# Sequence variants of a nanobody against the LtfC/p132/Gp6 beta-sandwich domain

The target was the LtfC/p132/Gp6 beta-sandwich domain-containing protein, of which the sequence shown may be a single domain.

Target sequence: MASVQNLFDPTVQRALPLSKGGDLRFSVIDDRTDPPTPWPAGTVGIAEIENGEELLVFNGELIEGRLDFVLNNERTDAVPATTTKNKVRWTLRIAFASDPTTEIPVYEGPIYRGPYG

Starting nanobody (binder) sequence: EVQLVESGGGLVQAGGSLRLSCAASGRTSSLSSMGWFRQAPGKERTFVARIFVGIGSTYYADSVKGRFTISRDNAKNTVYLQMNSLKPEDTAIYYCAARGRRNRDGTFNYWGQGTQVTVSS

Backbone model:
């Protein structure tokens, strides 16, 4: 029996930590190999926060083989933490120029805020 | 539920141009990208172009690079395919397609009915 291996399956569950008044900055590196390899040219990284019908989209900038994200507080300060009543969520997906018909989910999860916002 | 409706197909001479339109309706805020595929008679459906919602990054099939341009209206849920320097081998049914943000298999899951493009020599 043959199977197709999905390199991002399962999607990594990860909370997105937001702080009122602060930008969130992070990088996504392709560490599926040892040693890690740079993301190919043309790679698109897409981070999204879904709050009901509202959608915030943030795109990764491909710098030196990494996807760098900046989630500005100006756009994120109004996003509440995820609770049992508040179903806000975030995702991160990657697409490659060499396989242009797919998007691969990498991370998904809740919004976390510390006790002061 | 998202519905996609293509328009703008027709008959054109080689070297000519056409512009296809695809109007999306329904829960369009759920879409992560839109694109175009084409199917010539007796052949498999093949990728033409894709635009990512938000930043507007684009991918193209090698066979259409430099001749076709995909674009999206900022205020509308409409995507366009500008087709220049058309060749007889571009003759096909052109399908608009879209991918929902929550589509876990990562593929296009909404499809239009198709519009015929015929390029005469």
């Amino acid at each position: 029996m043959a199977s197709v291996q999905n390199l991002f399956d399962p999607t990594v569950q990860r909370a997105l930590p937001l702080s009122k008044g602060g930008d969130l900055r992070f990088s996504v590196i392709d560490d599926r190999t040892d040693p890690p390899t740079p993301w190919p040219a043309g790679t698109v990284g897409i981070a999204e926060i879904e709050n009901g019908e509202e959608l915030l989209v943030f795109n990764g900038e491909l710098i030196e083989g990494r996807l760098d994200f900046v989630l500005n507080n100006e756009r994120t300060d109004a996003v509440p933490a995820t609770t049992t009543k508040n179903k806000v969520r975030w995702t991160l997906r990657i697409a490659f120029a060499s396989d242009p018909t797919t998007e691969i989910p990498v991370y998904e999860g809740p919004i976390y805020r510390g006790p002061y916002g | 539920e998202v519905q996609l409706v293509e328009s703008g197909g027709g008959l054109v001479q080689a070297g000519g141009s056409l512009r296809l339109s695809c109007a999306a309706s329904g829960r369009t805020s759920s879409l992560s990208s839109m694109g175009w595929f084409r199917q010539a008679p007796g052949k498999e459906r093949t990728f033409v172009a894709r635009i990512f919602v938000g930043i507007g990054s684009t991918y193209y099939a090698d066979s259409v690079k430099g001749r076709f341009t995909i674009s999206r209206d900022n205020a509308k849920n409409t995507v366009y395919l500008q087709m220049n320097s058309l060749k007889p081998e571009d003759t096909a049914i052109y399908y608009c397609a879209a991918r929902g943000r929550r589509n876990r298999d990562g593929t296009f899951n909404y499809w239009g009915q198709g519009t015929q493009v015929t390029v005469s020599s």

All structures and outcomes described here were computed by a structure prediction model, and none has been tested at the bench.

## 1. S29F and R104S

The first variant changed two binder residues of the starting nanobody, which served as the initial running best: S29F in CDR1 and R104S in CDR3. Looking at S29F with R104S, the predicted binding verdict was unfavorable, and the running best was kept. S29 had made only marginal contact with target L55, whereas F29 lay against target E53. R104 had sat at the edge of target P105 and E108, and S104 kept only a slight contact with P105. A nonpolar ring beside an acidic residue, and the loss of a positive charge near E108, may each have contributed, but the pair was not separated.

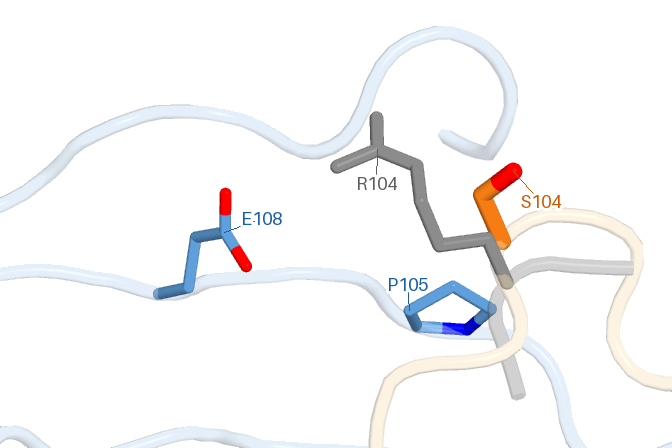
Close-up of R104S, with the old side chain in gray, the new one in orange and target residues P105 and E108 in blue. Each close-up shows one of several predicted models, with close polar atoms joined by dashes; a bond that most other predictions lack is treated as absent in the text.

## 2. Y59R

The second variant carried a single mutation in CDR2, Y59R. After Y59R, the binder was predicted to bind much more loosely, so Y59 was retained. In the running best, the Y59 side chain hydrogen bonded to the backbone of target G42, A95 and A97, and its ring packed against V44, A95, F96, A97 and P100. With R59, the model no longer placed the binder reliably, so no replacement contacts could be read. A plausible reason is that a charged, non-aromatic side chain was a poor substitute for tyrosine in this largely nonpolar setting.

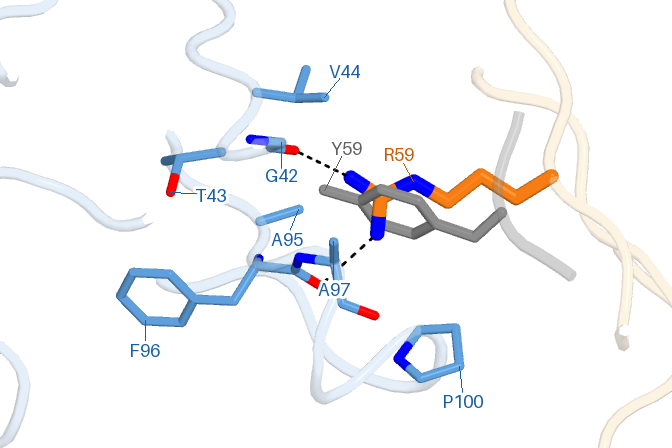
Close-up of Y59R, with target residues G42, T43, V44, A95, F96, A97 and P100.

## 3. I55P and Y59P

This variant combined two CDR2 mutations, I55P and Y59P. With both in place, the binder appeared in the predictions to bind the target far less tightly, and neither was carried forward. I55 had packed against target N59, while Y59 had made the backbone hydrogen bonds and broad packing described above. Neither proline had a dependable predicted position at the interface. Proline has neither an aromatic ring nor a hydroxyl group, which may explain part of the loss at position 59, but the contribution of each mutation remained unresolved.

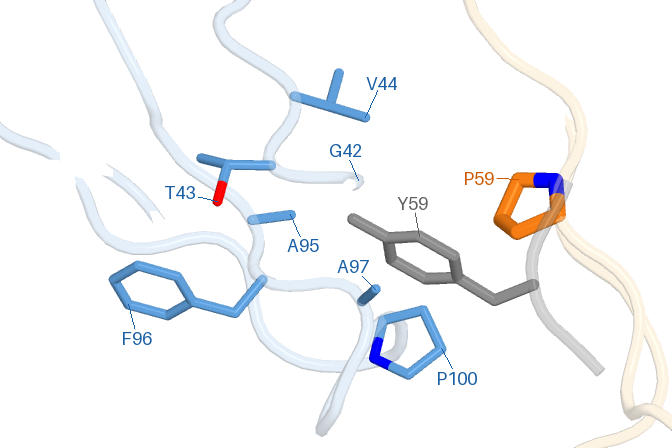
Close-up of Y59P, with target residues G42, T43, V44, A95, F96, A97 and P100.

## 4. S33M

The next mutation, S33M, was in CDR1. The S33M variant's predicted grip on the target was much looser than before, and the running best stood. S33 had only grazed target E103, so little direct contact was at stake. Once methionine was introduced, however, the binding arrangement as a whole could no longer be predicted with confidence. The likeliest inference is one of size and polarity: a long, nonpolar side chain was poorly accommodated where a small, polar one had sat near an acidic residue.

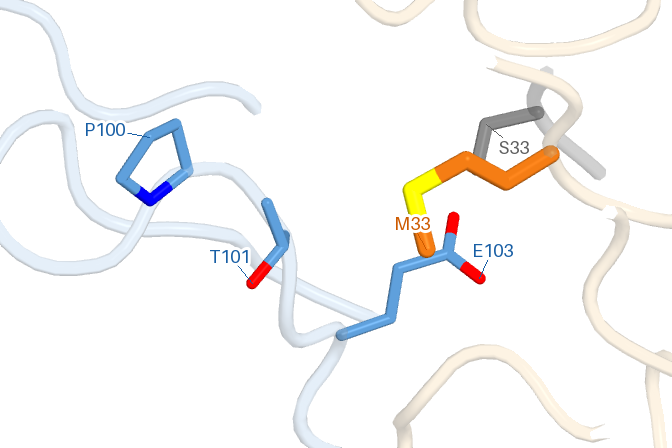
Close-up of S33M, with target residues P100, T101 and E103.

## 5. V53L

V53L exchanged one aliphatic CDR2 residue for a slightly larger one. The variant was flagged as up in predicted affinity, and L53 was carried into the running best. Neither V53 nor L53 made a lasting contact with the target, so the predicted interface did not account for the gain. An indirect effect within the binder is possible, but nothing in the contacts demonstrated it.

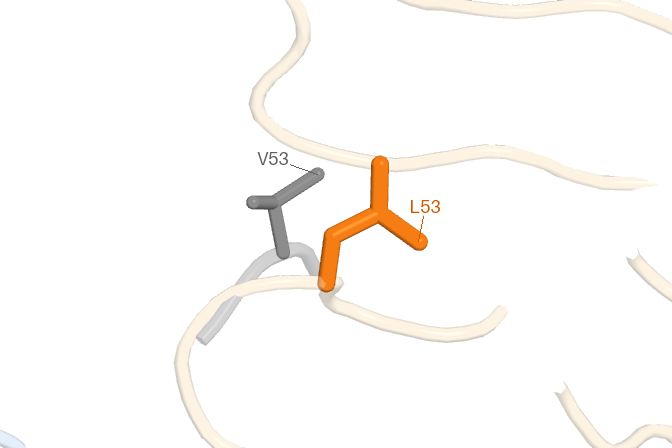
Close-up of V53L, where no target residue is close enough to be drawn.

## 6. R104E

R104E reversed the charge of a CDR3 residue. When R104E was applied, contact with the target was predicted to persist essentially unchanged, and the mutation was not adopted. In the running best of this stage, R104 had no stable contact with the target, and E104 had none either. The similar outcome suggests that charge at this position mattered little in this context. It also gave reason for caution about blaming R104S for the result of the first, double variant.

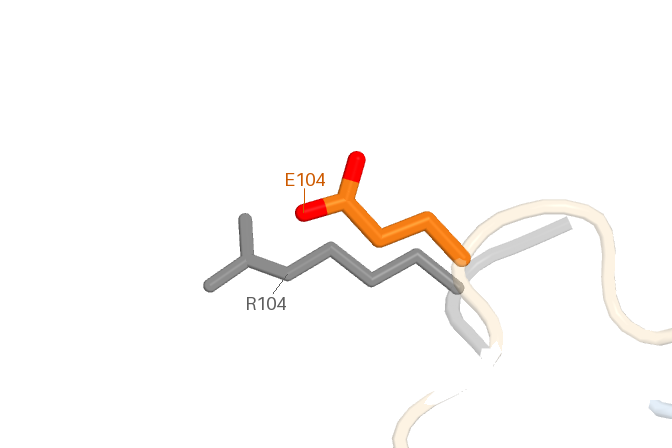
Close-up of R104E, where no target residue is close enough to be drawn.

## 7. I55T

I55T placed a smaller, more polar side chain in CDR2. Looking at I55T, the predicted binding verdict was unfavorable, and I55 was kept. The contacts themselves hardly differed: both I55 and T55 packed against target I46 and N59. The loss therefore did not come from a missing partner. Threonine may simply have offered less nonpolar surface than isoleucine.

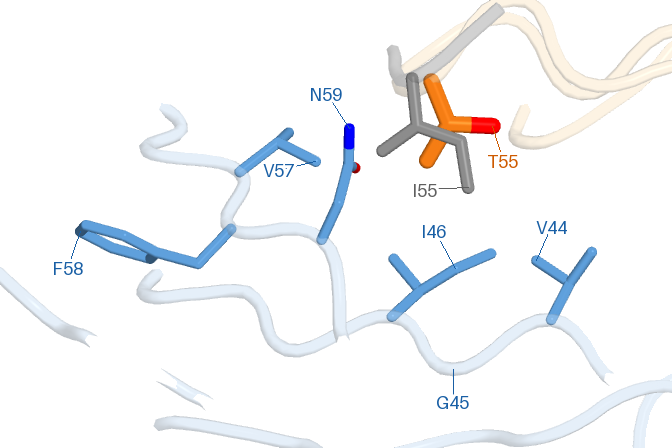
Close-up of I55T, with target residues V44, G45, I46, V57, F58 and N59.

## 8. Y59E

Y59E returned to the CDR2 tyrosine, this time with an acidic replacement. After Y59E, the binder was predicted to bind much more loosely, and the mutation was rejected. The Y59 side chain had hydrogen bonded to the backbone of target G42, A95, F96 and A97 and packed against V44, A95, F96, A97 and P100. E59 retained only packing against A97 and P100. Elsewhere, binder R50 lost its salt bridge to and packing on target E103, along with a hydrogen bond to the backbone of T102. New hydrogen bonds from binder S32 and S33 to E103 did not compensate. Glutamate probably failed because it lacked the aromatic surface and brought a negative charge to a mostly nonpolar site.

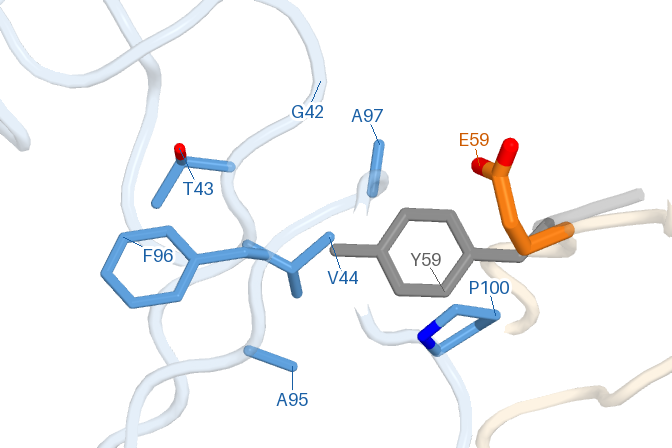
Close-up of Y59E, with target residues G42, T43, V44, A95, F96, A97 and P100.

## 9. R99L

R99L replaced a basic CDR3 residue with a nonpolar one. With R99L, the binder appeared in the predictions to bind the target more tightly, and L99 joined L53 in the running best. R99 had formed a salt bridge with target E103 and packed against it, but it had also lain close to the like-charged target R93. L99 kept the packing on E103 and gave up the salt bridge. Binder S32 gained a hydrogen bond to E103, while R50 and F52 no longer packed on that residue. Relief of the repulsion from R93 may have outweighed the lost ion pair.

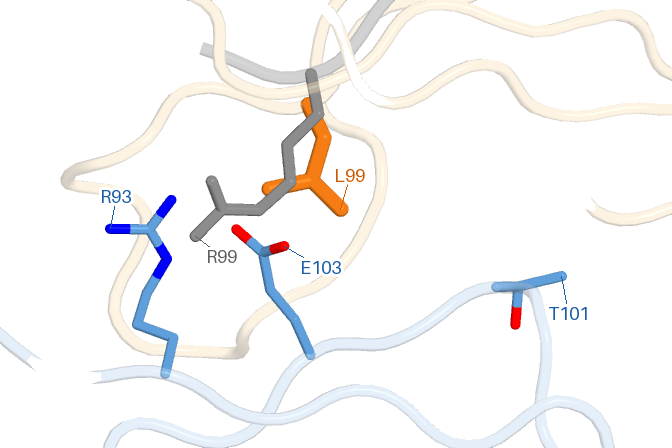
Close-up of R99L, with target residues R93, T101 and E103.

## 10. S29T and G54Y

Two mutations were introduced together: S29T in CDR1 and G54Y in CDR2. The predicted grip of the S29T and G54Y variant on the target was tighter than before, and both mutations entered the running best. S29 had no lasting contact, and T29 only skimmed target L55. The larger change was at position 54, where G54 had made slight contact with target V57 and Y54 packed against both L55 and V57. The added aromatic surface over two nonpolar residues offers a reasonable explanation, although the two mutations were not tested separately.

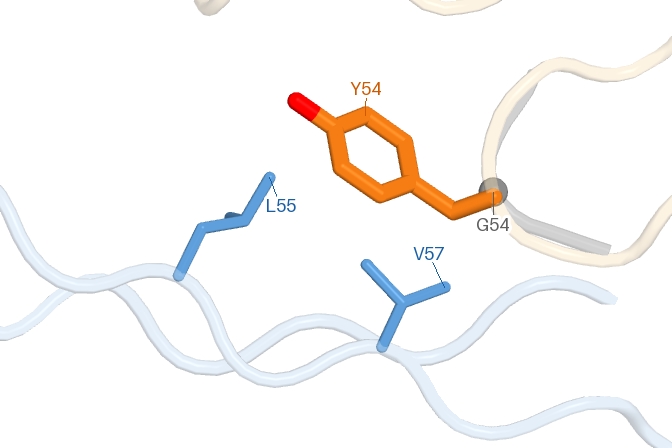
Close-up of G54Y, with target residues L55 and V57.

## 11. Y59I

Y59I tested a nonpolar but non-aromatic side chain in CDR2. The variant was flagged as strongly down in predicted affinity, and Y59 remained. I59 packed only on target P100, losing the tyrosine's backbone hydrogen bonds and its packing on V44, A95, F96 and A97. Additional contacts with target E103, through a hydrogen bond from S33 and packing by R50 and F52, did not rescue the variant. Nonpolar character alone thus seemed insufficient; the ring and the hydroxyl group were probably both useful.

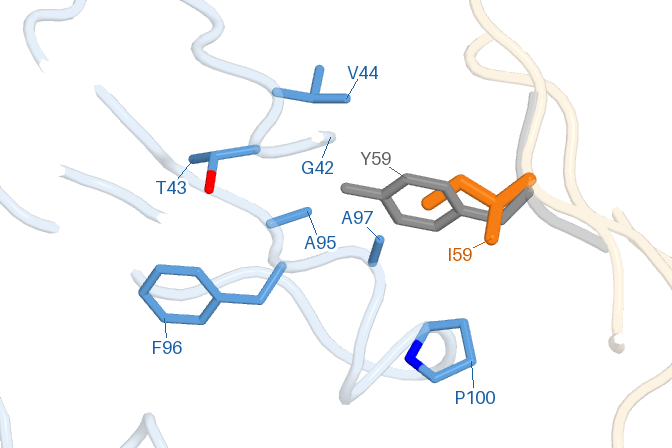
Close-up of Y59I, with target residues G42, T43, V44, A95, F96, A97 and P100.

## 12. Y54P

Y54P altered the CDR2 tyrosine present in the running best, leaving T29 in place. When Y54P was applied, predicted contact with the target was expected to weaken, and Y54 was retained. Y54 had packed against target L55 and V57, whereas P54 reached only V57. The smaller, non-aromatic side chain probably covered less of this nonpolar patch. The comparison favored tyrosine over proline here, but did not measure tyrosine against the original glycine.

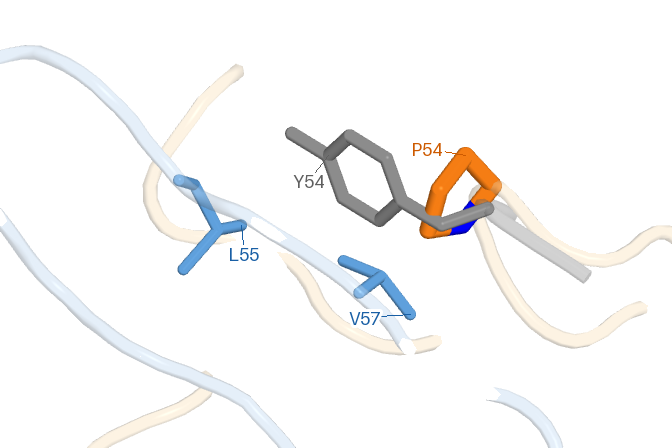
Close-up of Y54P, with target residues L55 and V57.

## 13. T107K

T107K placed a longer, basic side chain near the end of CDR3. Looking at T107K, the predicted binding verdict was neutral, and the mutation was not carried forward. T107 had made slight contact with target T101 and T102, while K107 packed more fully on T102. Binder R102 also came to pack against target R89. These added contacts brought no predicted benefit, perhaps because a lysine's charge gained little from an uncharged threonine.

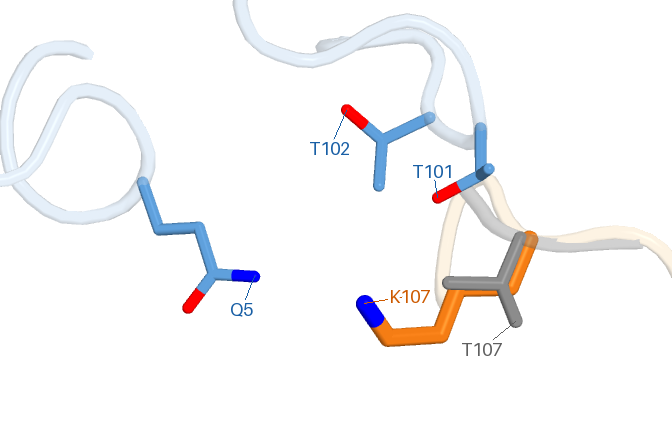
Close-up of T107K, with target residues Q5, T101 and T102.

## 14. D105F

D105F exchanged an acidic CDR3 residue for an aromatic one. After D105F, the binder was predicted to bind about as before, and D105 was kept. Both side chains merely brushed target E103. Binder R102 no longer lay near the like-charged target R89, but this had no visible effect on the prediction. The new ring found no nonpolar partner on the target, which may be why its size brought no advantage.

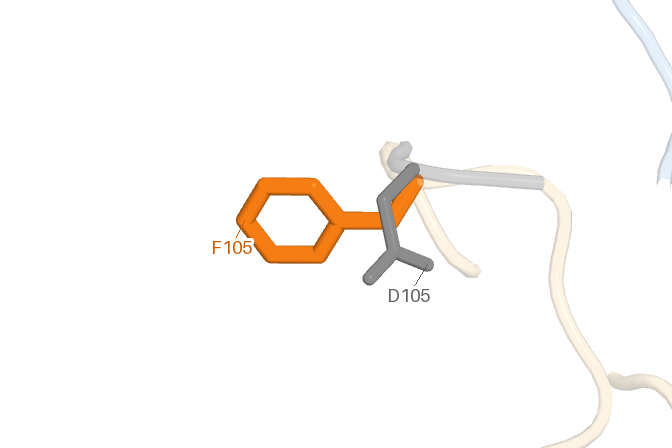
Close-up of D105F, where no target residue is close enough to be drawn.

## 15. S32N and R50L

This variant paired S32N in CDR1 with R50L in CDR2. With both mutations, the binder appeared in the predictions to bind the target far less tightly, and the running best was unchanged. S32 had hydrogen bonded to target R93 and E103; N32 kept only the bond to E103. R50 had formed a salt bridge with E103 and side-chain hydrogen bonds to the backbone of P100 and T102, whereas L50 merely packed on P100 and T101. Y59 also lost its hydrogen bond to and packing on A95, and F52 shifted its packing from V44 to E103. Leucine could not replace arginine's charge or hydrogen bonds, a likely factor, although S32N may have contributed.

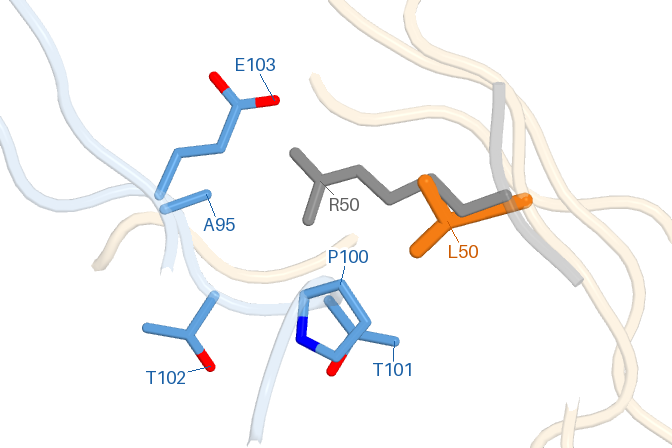
Close-up of R50L, with target residues A95, P100, T101, T102 and E103.

## 16. I55N

I55N introduced a polar amide in CDR2. The I55N variant's predicted grip on the target was much looser than before, and I55 was retained. Both I55 and N55 packed against target N59, so the direct contacts did not explain the size of the loss. Binder F52 gained packing on E103, and R102 moved away from the like-charged R89, yet neither change helped. As with threonine, the loss of nonpolar character is the simplest inference.

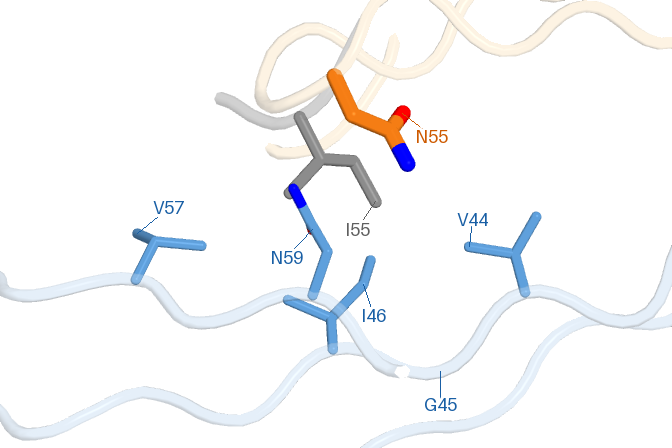
Close-up of I55N, with target residues V44, G45, I46, V57 and N59.

## The overall best design

The overall best was the variant carrying S29T, V53L, G54Y and R99L, which was predicted to bind far better than the starting nanobody.

Final nanobody sequence: EVQLVESGGGLVQAGGSLRLSCAASGRTTSLSSMGWFRQAPGKERTFVARIFLYIGSTYYADSVKGRFTISRDNAKNTVYLQMNSLKPEDTAIYYCAALGRRNRDGTFNYWGQGTQVTVSS

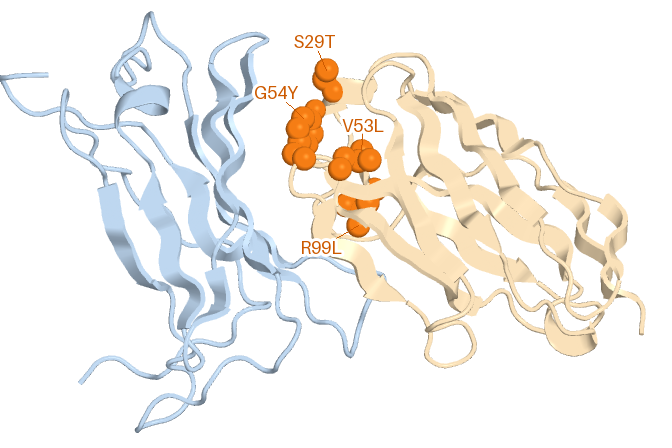
The whole final complex, with the target in pale blue, the binder in pale orange and the side chains that differ from the start as orange spheres.

## What this target wants from a binder

The predictions favored a tyrosine at binder position 59 above all. Arginine, glutamate and isoleucine each failed there alone, and proline failed alongside I55P. The site called for an aromatic side chain that could also hydrogen bond to the target backbone around G42 and A95 to A97. Position 55 favored isoleucine, since threonine and asparagine both lowered the prediction even where contacts persisted. At position 54, tyrosine suited the nonpolar patch of L55 and V57 better than proline, though its gain over glycine arrived together with S29T.

Around target E103, the chemistry was more selective. R50 supplied a salt bridge and backbone hydrogen bonds, and its replacement by leucine, together with S32N, was costly. At position 99, however, leucine was favored over arginine, plausibly because R93 lay nearby. Position 33 was best left small and polar. The predictions therefore advised against adding positive charge near R93 or bulk at position 33.

Positions 104, 105 and 107 tolerated the single changes tried, and the benefit of V53L remained unexplained. Binder R101 and R102 paired with target E48 and E50, while F37, F47 and F108 packed on T101, with F47 also reaching P100. These residues were never varied, so keeping them is a cautious choice based on their contacts, not a tested rule.